Scientist: The target is a DinB family protein: MNMYCQSAFHQLEIVIASISEMVGQLSEDDLKLRPTEGKYSIGELLEHIAVIPAADGAIIEERSKDEMEQFYESISLKKKEDILEKLFEHFSQLKFQFEHYTEEHLYTETTSWWGVSHTRFEWLLQIIAHMYHHRGQLHAMLVHTYKKDPEIMLFE

The starting minibinder is: SKEDYVRIMRNIFRSLGIPEDYINMVEEPIRKAEGEDDFLKTLLKGITEAYYYPGFEFQDDFR

Structure prediction before any mutation:
């Protein structure tokens, strides 16, 4: 893995660690809270977050729409412990995947099932951005739920 | 290249629903980034700070 990918995965570790700290402040009952009608509950957002590294890793390698639907149907994460365990497991799988790309493959484009093309490295930046977006969403939901800042460092 | 950094940043920020005027404000810091590591840190700081900007709305499903 080149130095830029190593730096990217370091930032992904930071977002995962901070998400894990926020989850550690929650009870199982907190997962049922839905601050905004028609939007995710806390538990639904956390399940989505835990799935992102695995789902996007598969999308990078051009998995079809049907293959992705089968993947999403195969996974259900309802408990804090399961969410955190799968988040780390899926992160480790994504890191392993990128550790095994050659430099040539890293900068070769792949195309998602909906027709968007990026190099594998650009897809990694998209994954990190996606995780940081949802961390911001999660942080805002917790502030509203507890009416306090979680006081977690969001950056190194 | 600097043009590549700006293109990548704009693509990512638009996909997140970040307002165009905020994206324009982040362009200069992105152009000043010194190397790929500095670009990445600048990019991620920009994403995180976007949710303090008026008009930004979070998306439940990015994909």
């Amino acid at each position: 893995m080149n130095m830029y990918c190593q730096s990217a995965f370091h930032q992904l570790e930071i977002v995962i660690a901070s998400i894990s700290e926020m989850v550690g402040q929650l009870s199982e009952d907190d997962l049922k809270l839905r601050p905004t009608e028609g939007k995710y509950s806390i538990g639904e957002l956390l399940e989505h977050i835990a799935v992102i590294p695995a789902a996007d890793g598969a999308i990078i390698e051009e998995r079809s729409k049907d293959e992705m639907e089968q993947f999403y149907e195969s996974i259900s994460l309802k408990k804090k412990e399961d969410i955190l365990e799968k988040l780390f497991e899926h992160f480790s799988q994504l890191k392993f995947q990128f550790e095994h790309y050659t430099e040539e493959h890293l900068y070769t484009e792949t195309t998602s099932w909906w027709g968007v093309s990026h190099t594998r490295f650009e897809w990694l930046l998209q994954i990190i951005a996606h995780m940081y977006h949802h961390r911001g969403q999660l942080h805002a939901m917790l502030v509203h739920t507890y009416k306090k800042d979680p006081e977690i460092m969001l950056f190194e | 290249s600097k043009e590549d950094y700006v293109r990548i940043m704009r693509n990512i920020f638009r996909s997140l629903g970040i307002p165009e005027d905020y994206i324009n404000m982040v362009e200069e810091p992105i152009r000043k980034a010194e190397g790929e590591d500095d670009f990445l840190k600048t990019l991620l700081k920009g994403i995180t700070e976007a949710y303090y900007y008026p008009g930004f709305e979070f998306q439940d499903d990015f994909r």

Every structure and binding effect we discuss is computed rather than measured.

How does a binder with D37A and F39Q compare with this starting template in affinity?

Colleague: In binder helix 3, Asp37 hydrogen-bonds to target Ser7, and Phe39 grazes target Leu125. The variant is predicted to match the template closely, so the template stays. Ala37 only brushes Ser7 and Gln39 has no lasting contact, suggesting that neither original side chain is essential.

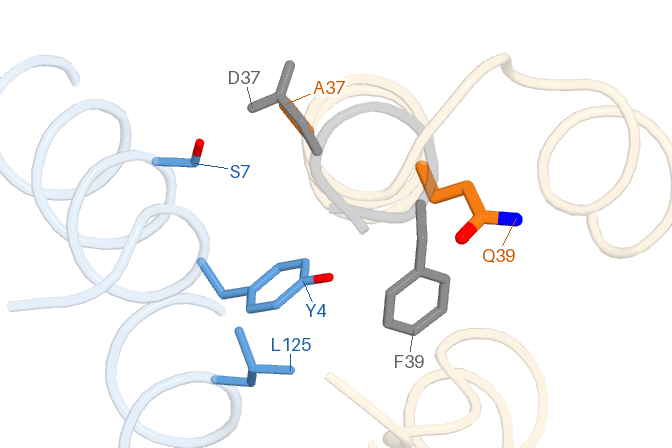
D37A and F39Q near target Tyr4, Ser7 and Leu125, with old side chains gray, new ones orange and target residues blue. Only one of the repeated predictions is pictured each time, with dashes for its possible hydrogen bonds; the text counts only contacts that most of the models share.

Scientist: Is F58Y likely to harm binding?

Colleague: Phe58, in the binder's terminal loop, rests on target Gln137. The replacement is predicted to be neutral and is not kept. Tyrosine packs there too, its hydroxyl apparently adding little.

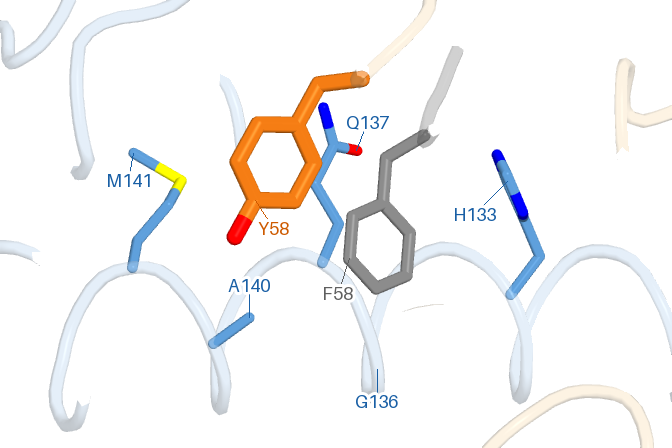
F58Y near target His133, Gly136 and Gln137.

Scientist: Explain briefly how I47V changes binding.

Colleague: Ile47, in binder helix 3, touches target Ala129 and Tyr132. The replacement boosts predicted binding and enters the template. Valine meets target Tyr132 and His133; being one carbon smaller may let it sit more comfortably against that helix.

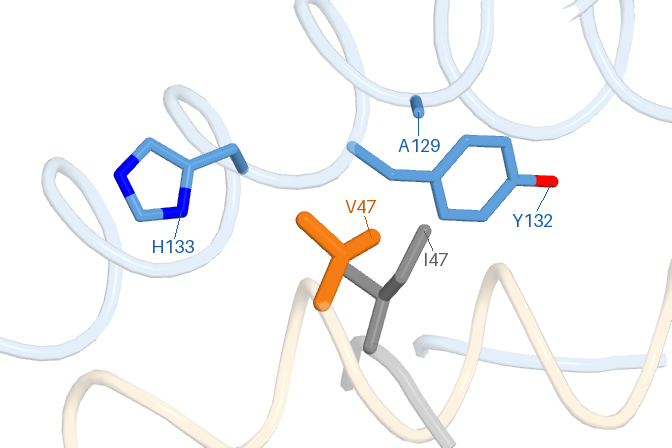
I47V near target Ala129, Tyr132 and His133.

Scientist: How does Y51L compare with the template?

Colleague: Tyr51, in binder helix 3, lies against target Ala140. Predicted affinity falls far short, so tyrosine stays. The variant cannot be placed reliably on the target, leaving no contacts to explain why.

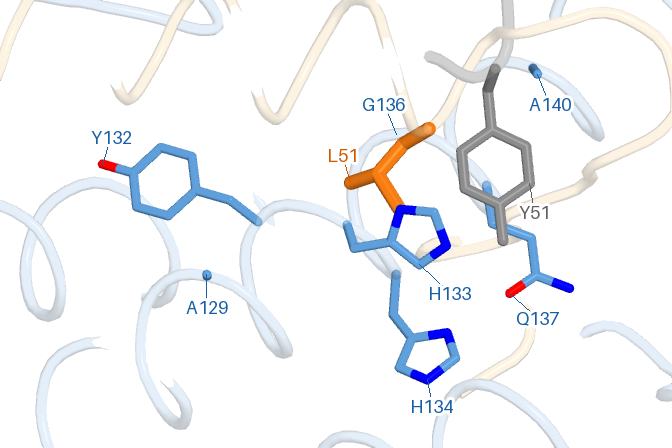
Y51L, overlaid on the template's pose, near target Gly136 and Ala140.

Scientist: Is V47F likely to be harmful?

Colleague: Binder Val47 sits against target Tyr132 and His133. Yes, the predicted harm is large, and valine remains. No dependable binding arrangement emerges. A ring probably crowds a site where valine already does better than isoleucine.

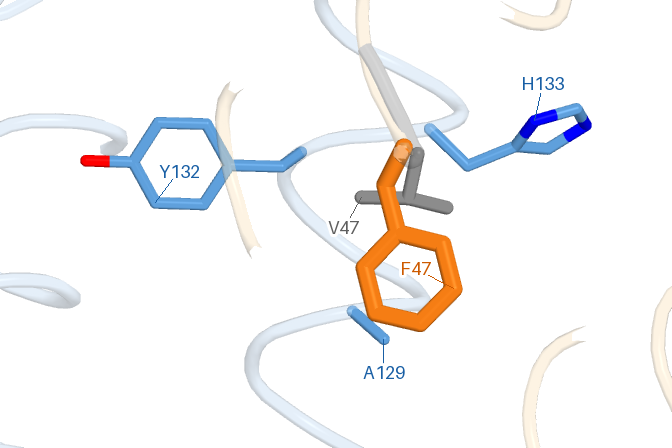
V47F near target Ala129, Tyr132 and His133.

Scientist: What does L16M do to binding?

Colleague: Leu16, in binder helix 1, contacts target His130 and His133. The replacement erodes modelled binding and is dropped. Methionine keeps His133 but trades His130 for target Ala129, while binder Ile8, Asp60 and Arg63 each lose an interaction. Branched leucine may seat the binder better than flexible methionine.

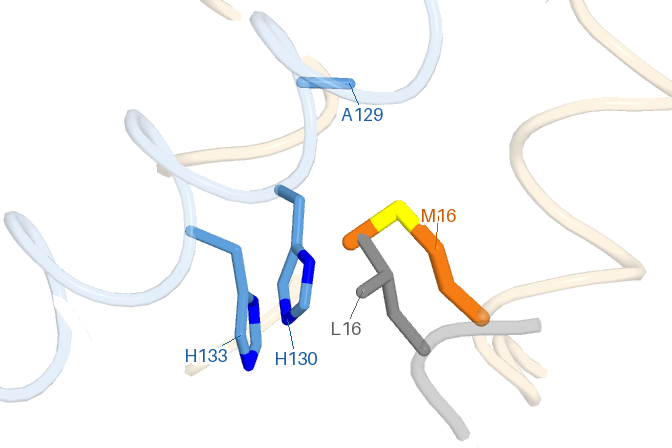
L16M near target Ala129, His130 and His133.

Scientist: How does D61S with F62M measure up?

Colleague: In the binder's loop, Asp61 makes backbone hydrogen bonds to target Tyr40 and His48 and also bonds to target His130, while Phe62 grazes His48. The pair is predicted to fall short of the template, which stays. Ser61 only skims target His130, His133 and His134, and Met62 leans on Tyr40. Binder Arg7 also loses its salt bridge to target Glu122. The missing polar links may matter, but this pair cannot apportion blame.

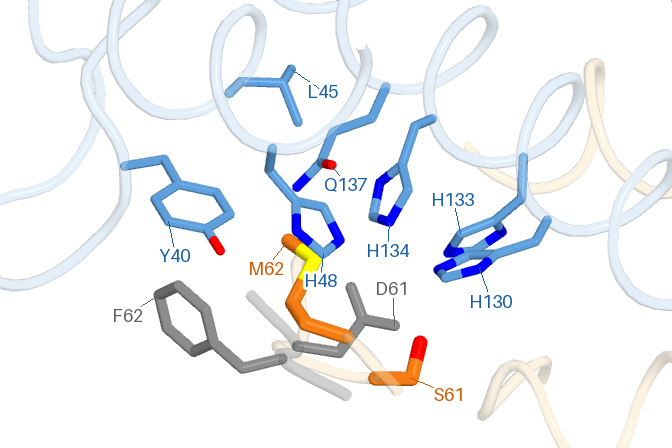
D61S and F62M near target Tyr40, His48 and His130.

Scientist: Would F56H hurt binding?

Colleague: Binder loop residue Phe56 packs against target His133. Severe harm is predicted, so phenylalanine stays. The variant's placement is uncertain; perhaps the smaller, more polar ring covers that surface poorly.

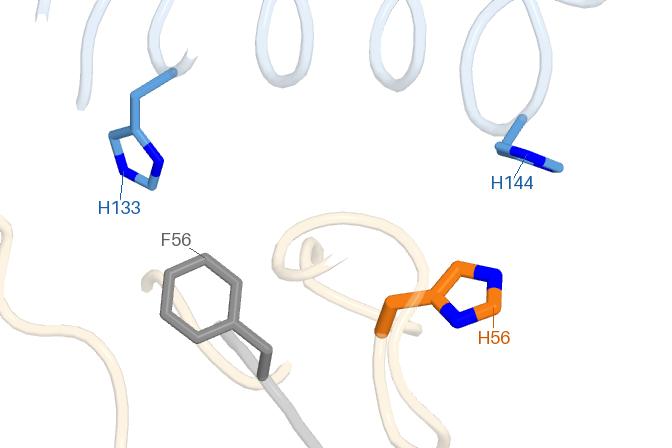
F56H, overlaid on the template's pose, near target His133 and His144.

Scientist: How does D61S alone change binding?

Colleague: Binder Asp61 has those hydrogen bonds to target Tyr40, His48 and His130. Replacing it sharply erodes predicted binding, so it stays. No trustworthy pose results, but serine is plausibly too short to substitute, and it lacks the charge. The earlier pair suffers less, so Met62 may partly compensate.

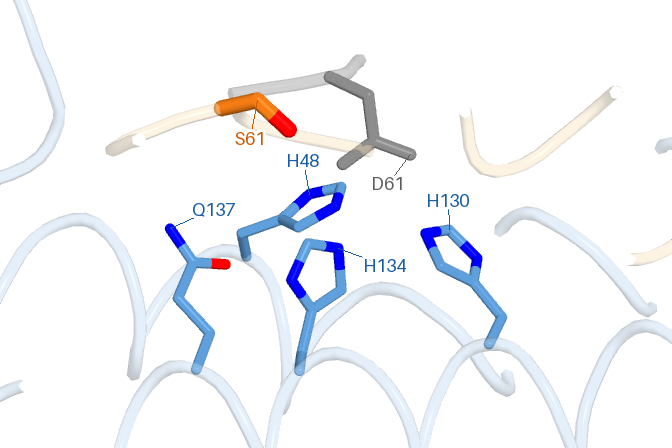
D61S, overlaid on the template's pose, near target His48, His130 and His134.

Scientist: How does E36F compare in affinity?

Colleague: Glu36, in binder helix 3, touches target Tyr4. The variant is predicted to outperform the template and takes its place. Phenylalanine reaches target Tyr4, Ser7, Phe121 and Leu125, a largely nonpolar patch that probably suits a ring better than a charge. Binder Arg63 meanwhile loses its hold on target Tyr72 and Trp114.

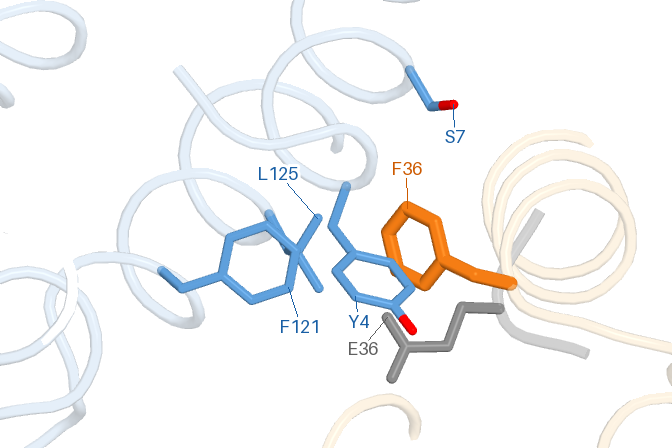
E36F near target Tyr4, Ser7, Phe121 and Leu125.

Scientist: Is L40V likely to be harmful?

Colleague: Leu40, in binder helix 3, spans target Ser7, Ala8 and Gln11. Yes, weaker binding is expected, and leucine stays. Valine retains only Gln11, apparently lacking the reach for the others.

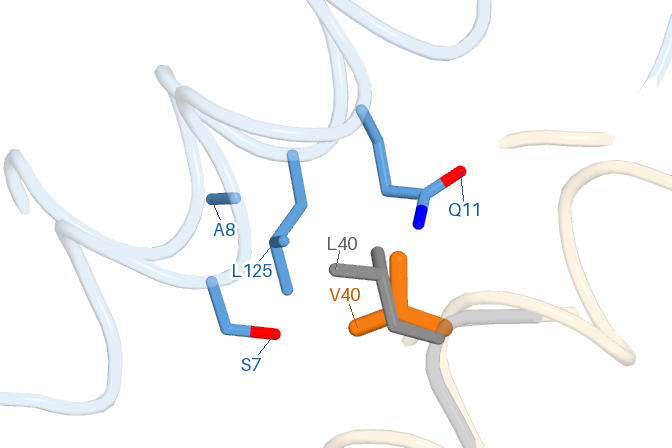
L40V near target Ser7, Ala8 and Gln11.

Scientist: Briefly, what does R63Y do?

Colleague: Arg63, the binder's last residue, has no stable contact in this template. Predicted binding stays as it is, and so does the template. Tyrosine settles on target Ile59 and Trp114, but pinning a mobile chain end may cost what the packing gains.

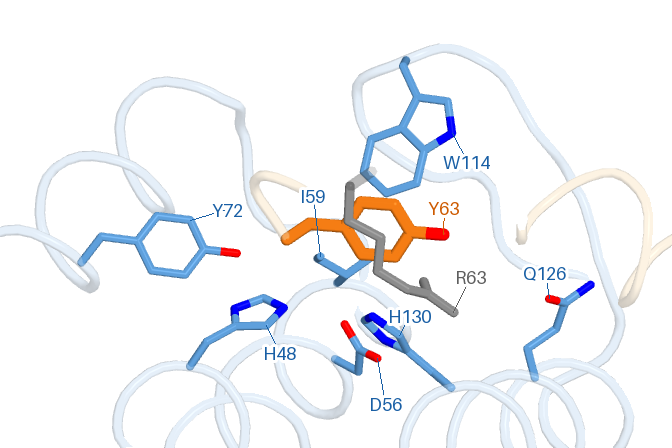
R63Y near target Asp56, Ile59 and Trp114.

Scientist: How does L44W with D60Y compare?

Colleague: Leu44, in binder helix 3, nestles among target Gln11, Ile128, Ala129 and Tyr132. Binder loop residue Asp60 touches target Lys39 and hydrogen-bonds to target Tyr40 and Gln137. Computed affinity falls far short, and neither replacement is kept. Trp44 adds target Leu125 to leucine's contacts, whereas Tyr60 merely brushes Gln137. Lost hydrogen bonds, crowding by tryptophan or both could be responsible.

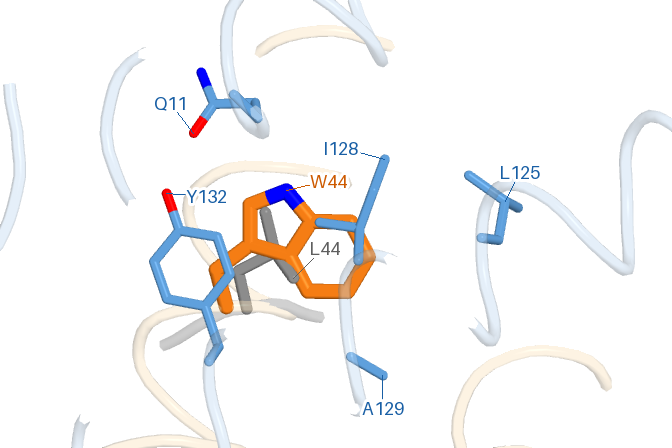
L44W near target Gln11, Leu125, Ile128 and Tyr132.

Scientist: Is F58E likely to harm binding?

Colleague: Binder Phe58 now covers target His133, Gly136 and Gln137. No, the prediction is neutral, and the template stands. Glutamate packs against Gln137 and hydrogen-bonds to it, perhaps offsetting the lost ring.

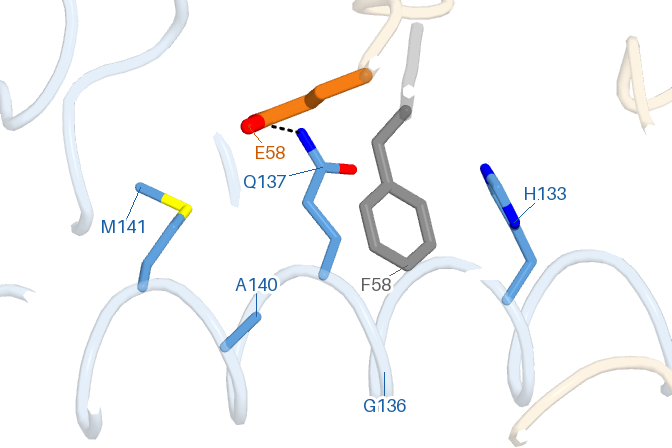
F58E near target His133, Gly136 and Gln137.

Scientist: And how does F58D change binding?

Colleague: It removes the same ring from the same target patch. Modelled binding is left as is, with no change of template. Aspartate also bonds to target Gln137, again suggesting an even trade of packing for a polar link.

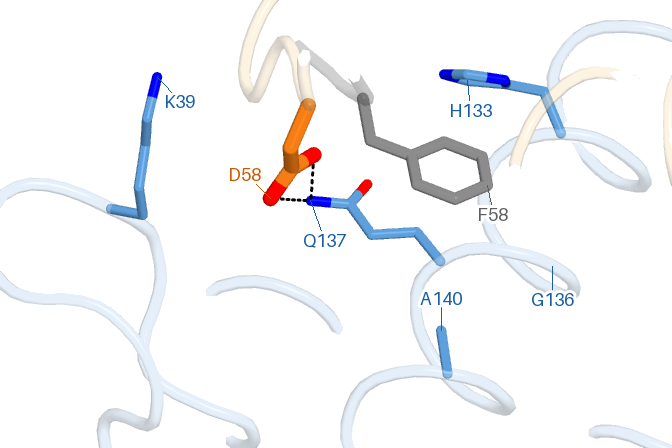
F58D near target His133, Gly136 and Gln137.

Scientist: How does Y51L compare on the current template?

Colleague: Binder Tyr51 now touches target Ala140 and His144, hydrogen-bonding to the latter. The variant is predicted to outperform the template and is carried forward. Leucine lies on target Gly136, whose lack of a side chain may leave room for a compact nonpolar group. Only E36F separates this from the earlier Y51L variant, so Phe36 may anchor the helix enough for leucine to help.

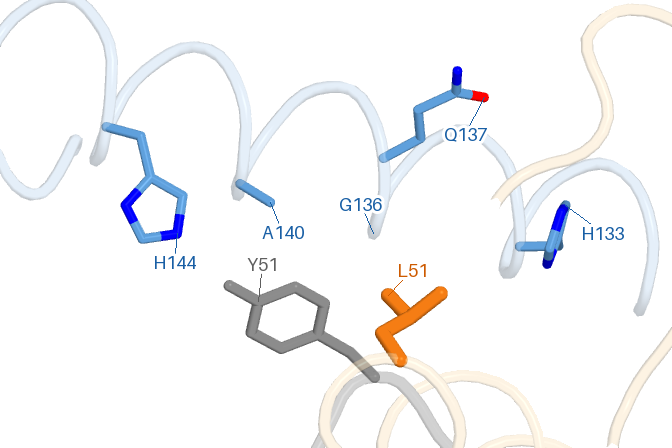
Y51L near target Gly136, Ala140 and His144.

Scientist: Are D4E and F58D together likely to be harmful?

Colleague: Asp4, in binder helix 1, has no persistent contact, and Phe58 rests on target His133 and Gln137. No, the pair is predicted to be beneficial, and both join the template. Asp58 hydrogen-bonds to both those residues, while Glu4 approaches target Glu122, a normally unfavorable meeting of like charges. The new bonds may help, but F58D alone is neutral on the previous template, so neither replacement can take sole credit.

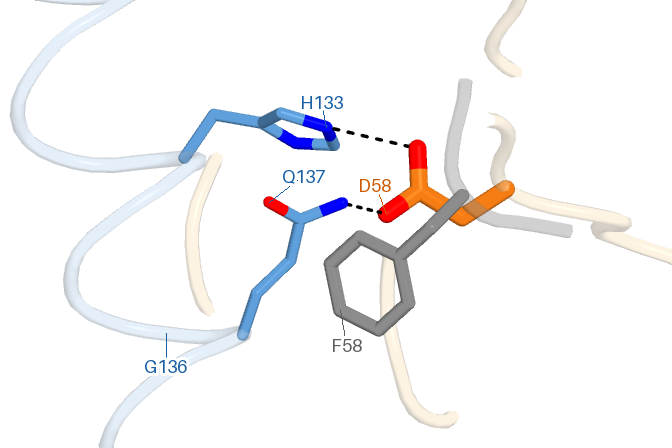
F58D near target His133, Gly136 and Gln137.

Scientist: Explain how L51F changes binding.

Colleague: Binder Leu51 contacts target His133, Gly136 and Gln137. The replacement erodes predicted binding, so leucine stays. Phenylalanine keeps those partners and adds target Ala140, so the contacts do not explain the loss.

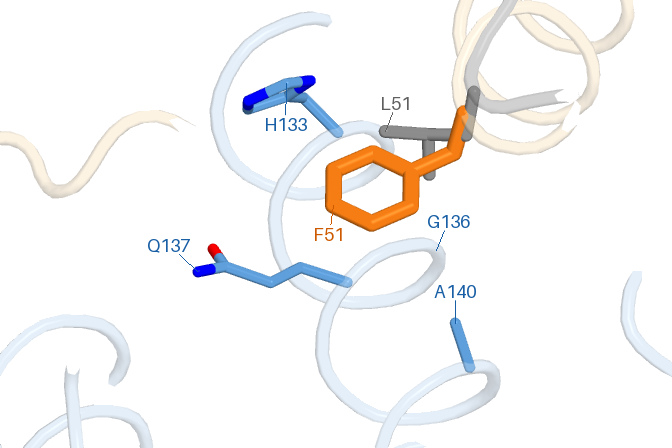
L51F near target His133, Gly136, Gln137 and Ala140.

Scientist: Which design is best overall?

Colleague: The one carrying D4E, E36F, I47V, Y51L and F58D, predicted to bind far better than the start: SKEEYVRIMRNIFRSLGIPEDYINMVEEPIRKAEGFDDFLKTLLKGVTEALYYPGFEDQDDFR

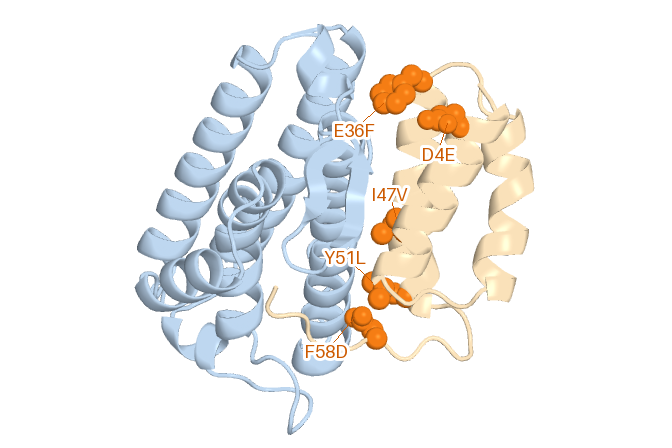
The final complex, with the target pale blue, the binder pale orange and side chains differing from the start as orange spheres.

Scientist: What does this target want from a binder?

Colleague: The predictions favor a nonpolar face on binder helix 3 with carefully sized side chains. Aromatic Phe36 covers the patch around target Tyr4 and Phe121, Leu40 reaches target Ala8 and Gln11, and Leu44 and small Val47 meet target Ala129 and Tyr132. Leu51 suits the surface at target Gly136, though only with Phe36 present among these variants. Binder helix 1 adds Leu16 against target His130 and His133, and a salt bridge from Arg7 to target Glu122.

In the binder's loop, they favor Phe56 against target His133, with Asp60 and Asp61 hydrogen-bonding around target Tyr40, His48 and His130. Binder position 58 accepts aromatic or acidic side chains, and position 63 tolerates tyrosine.

They argue against phenylalanine at binder position 47 or 51, a shorter side chain at 40, methionine at 16, histidine at 56, serine at 61, and L44W combined with D60Y. Touching more of the target does not by itself improve predicted binding.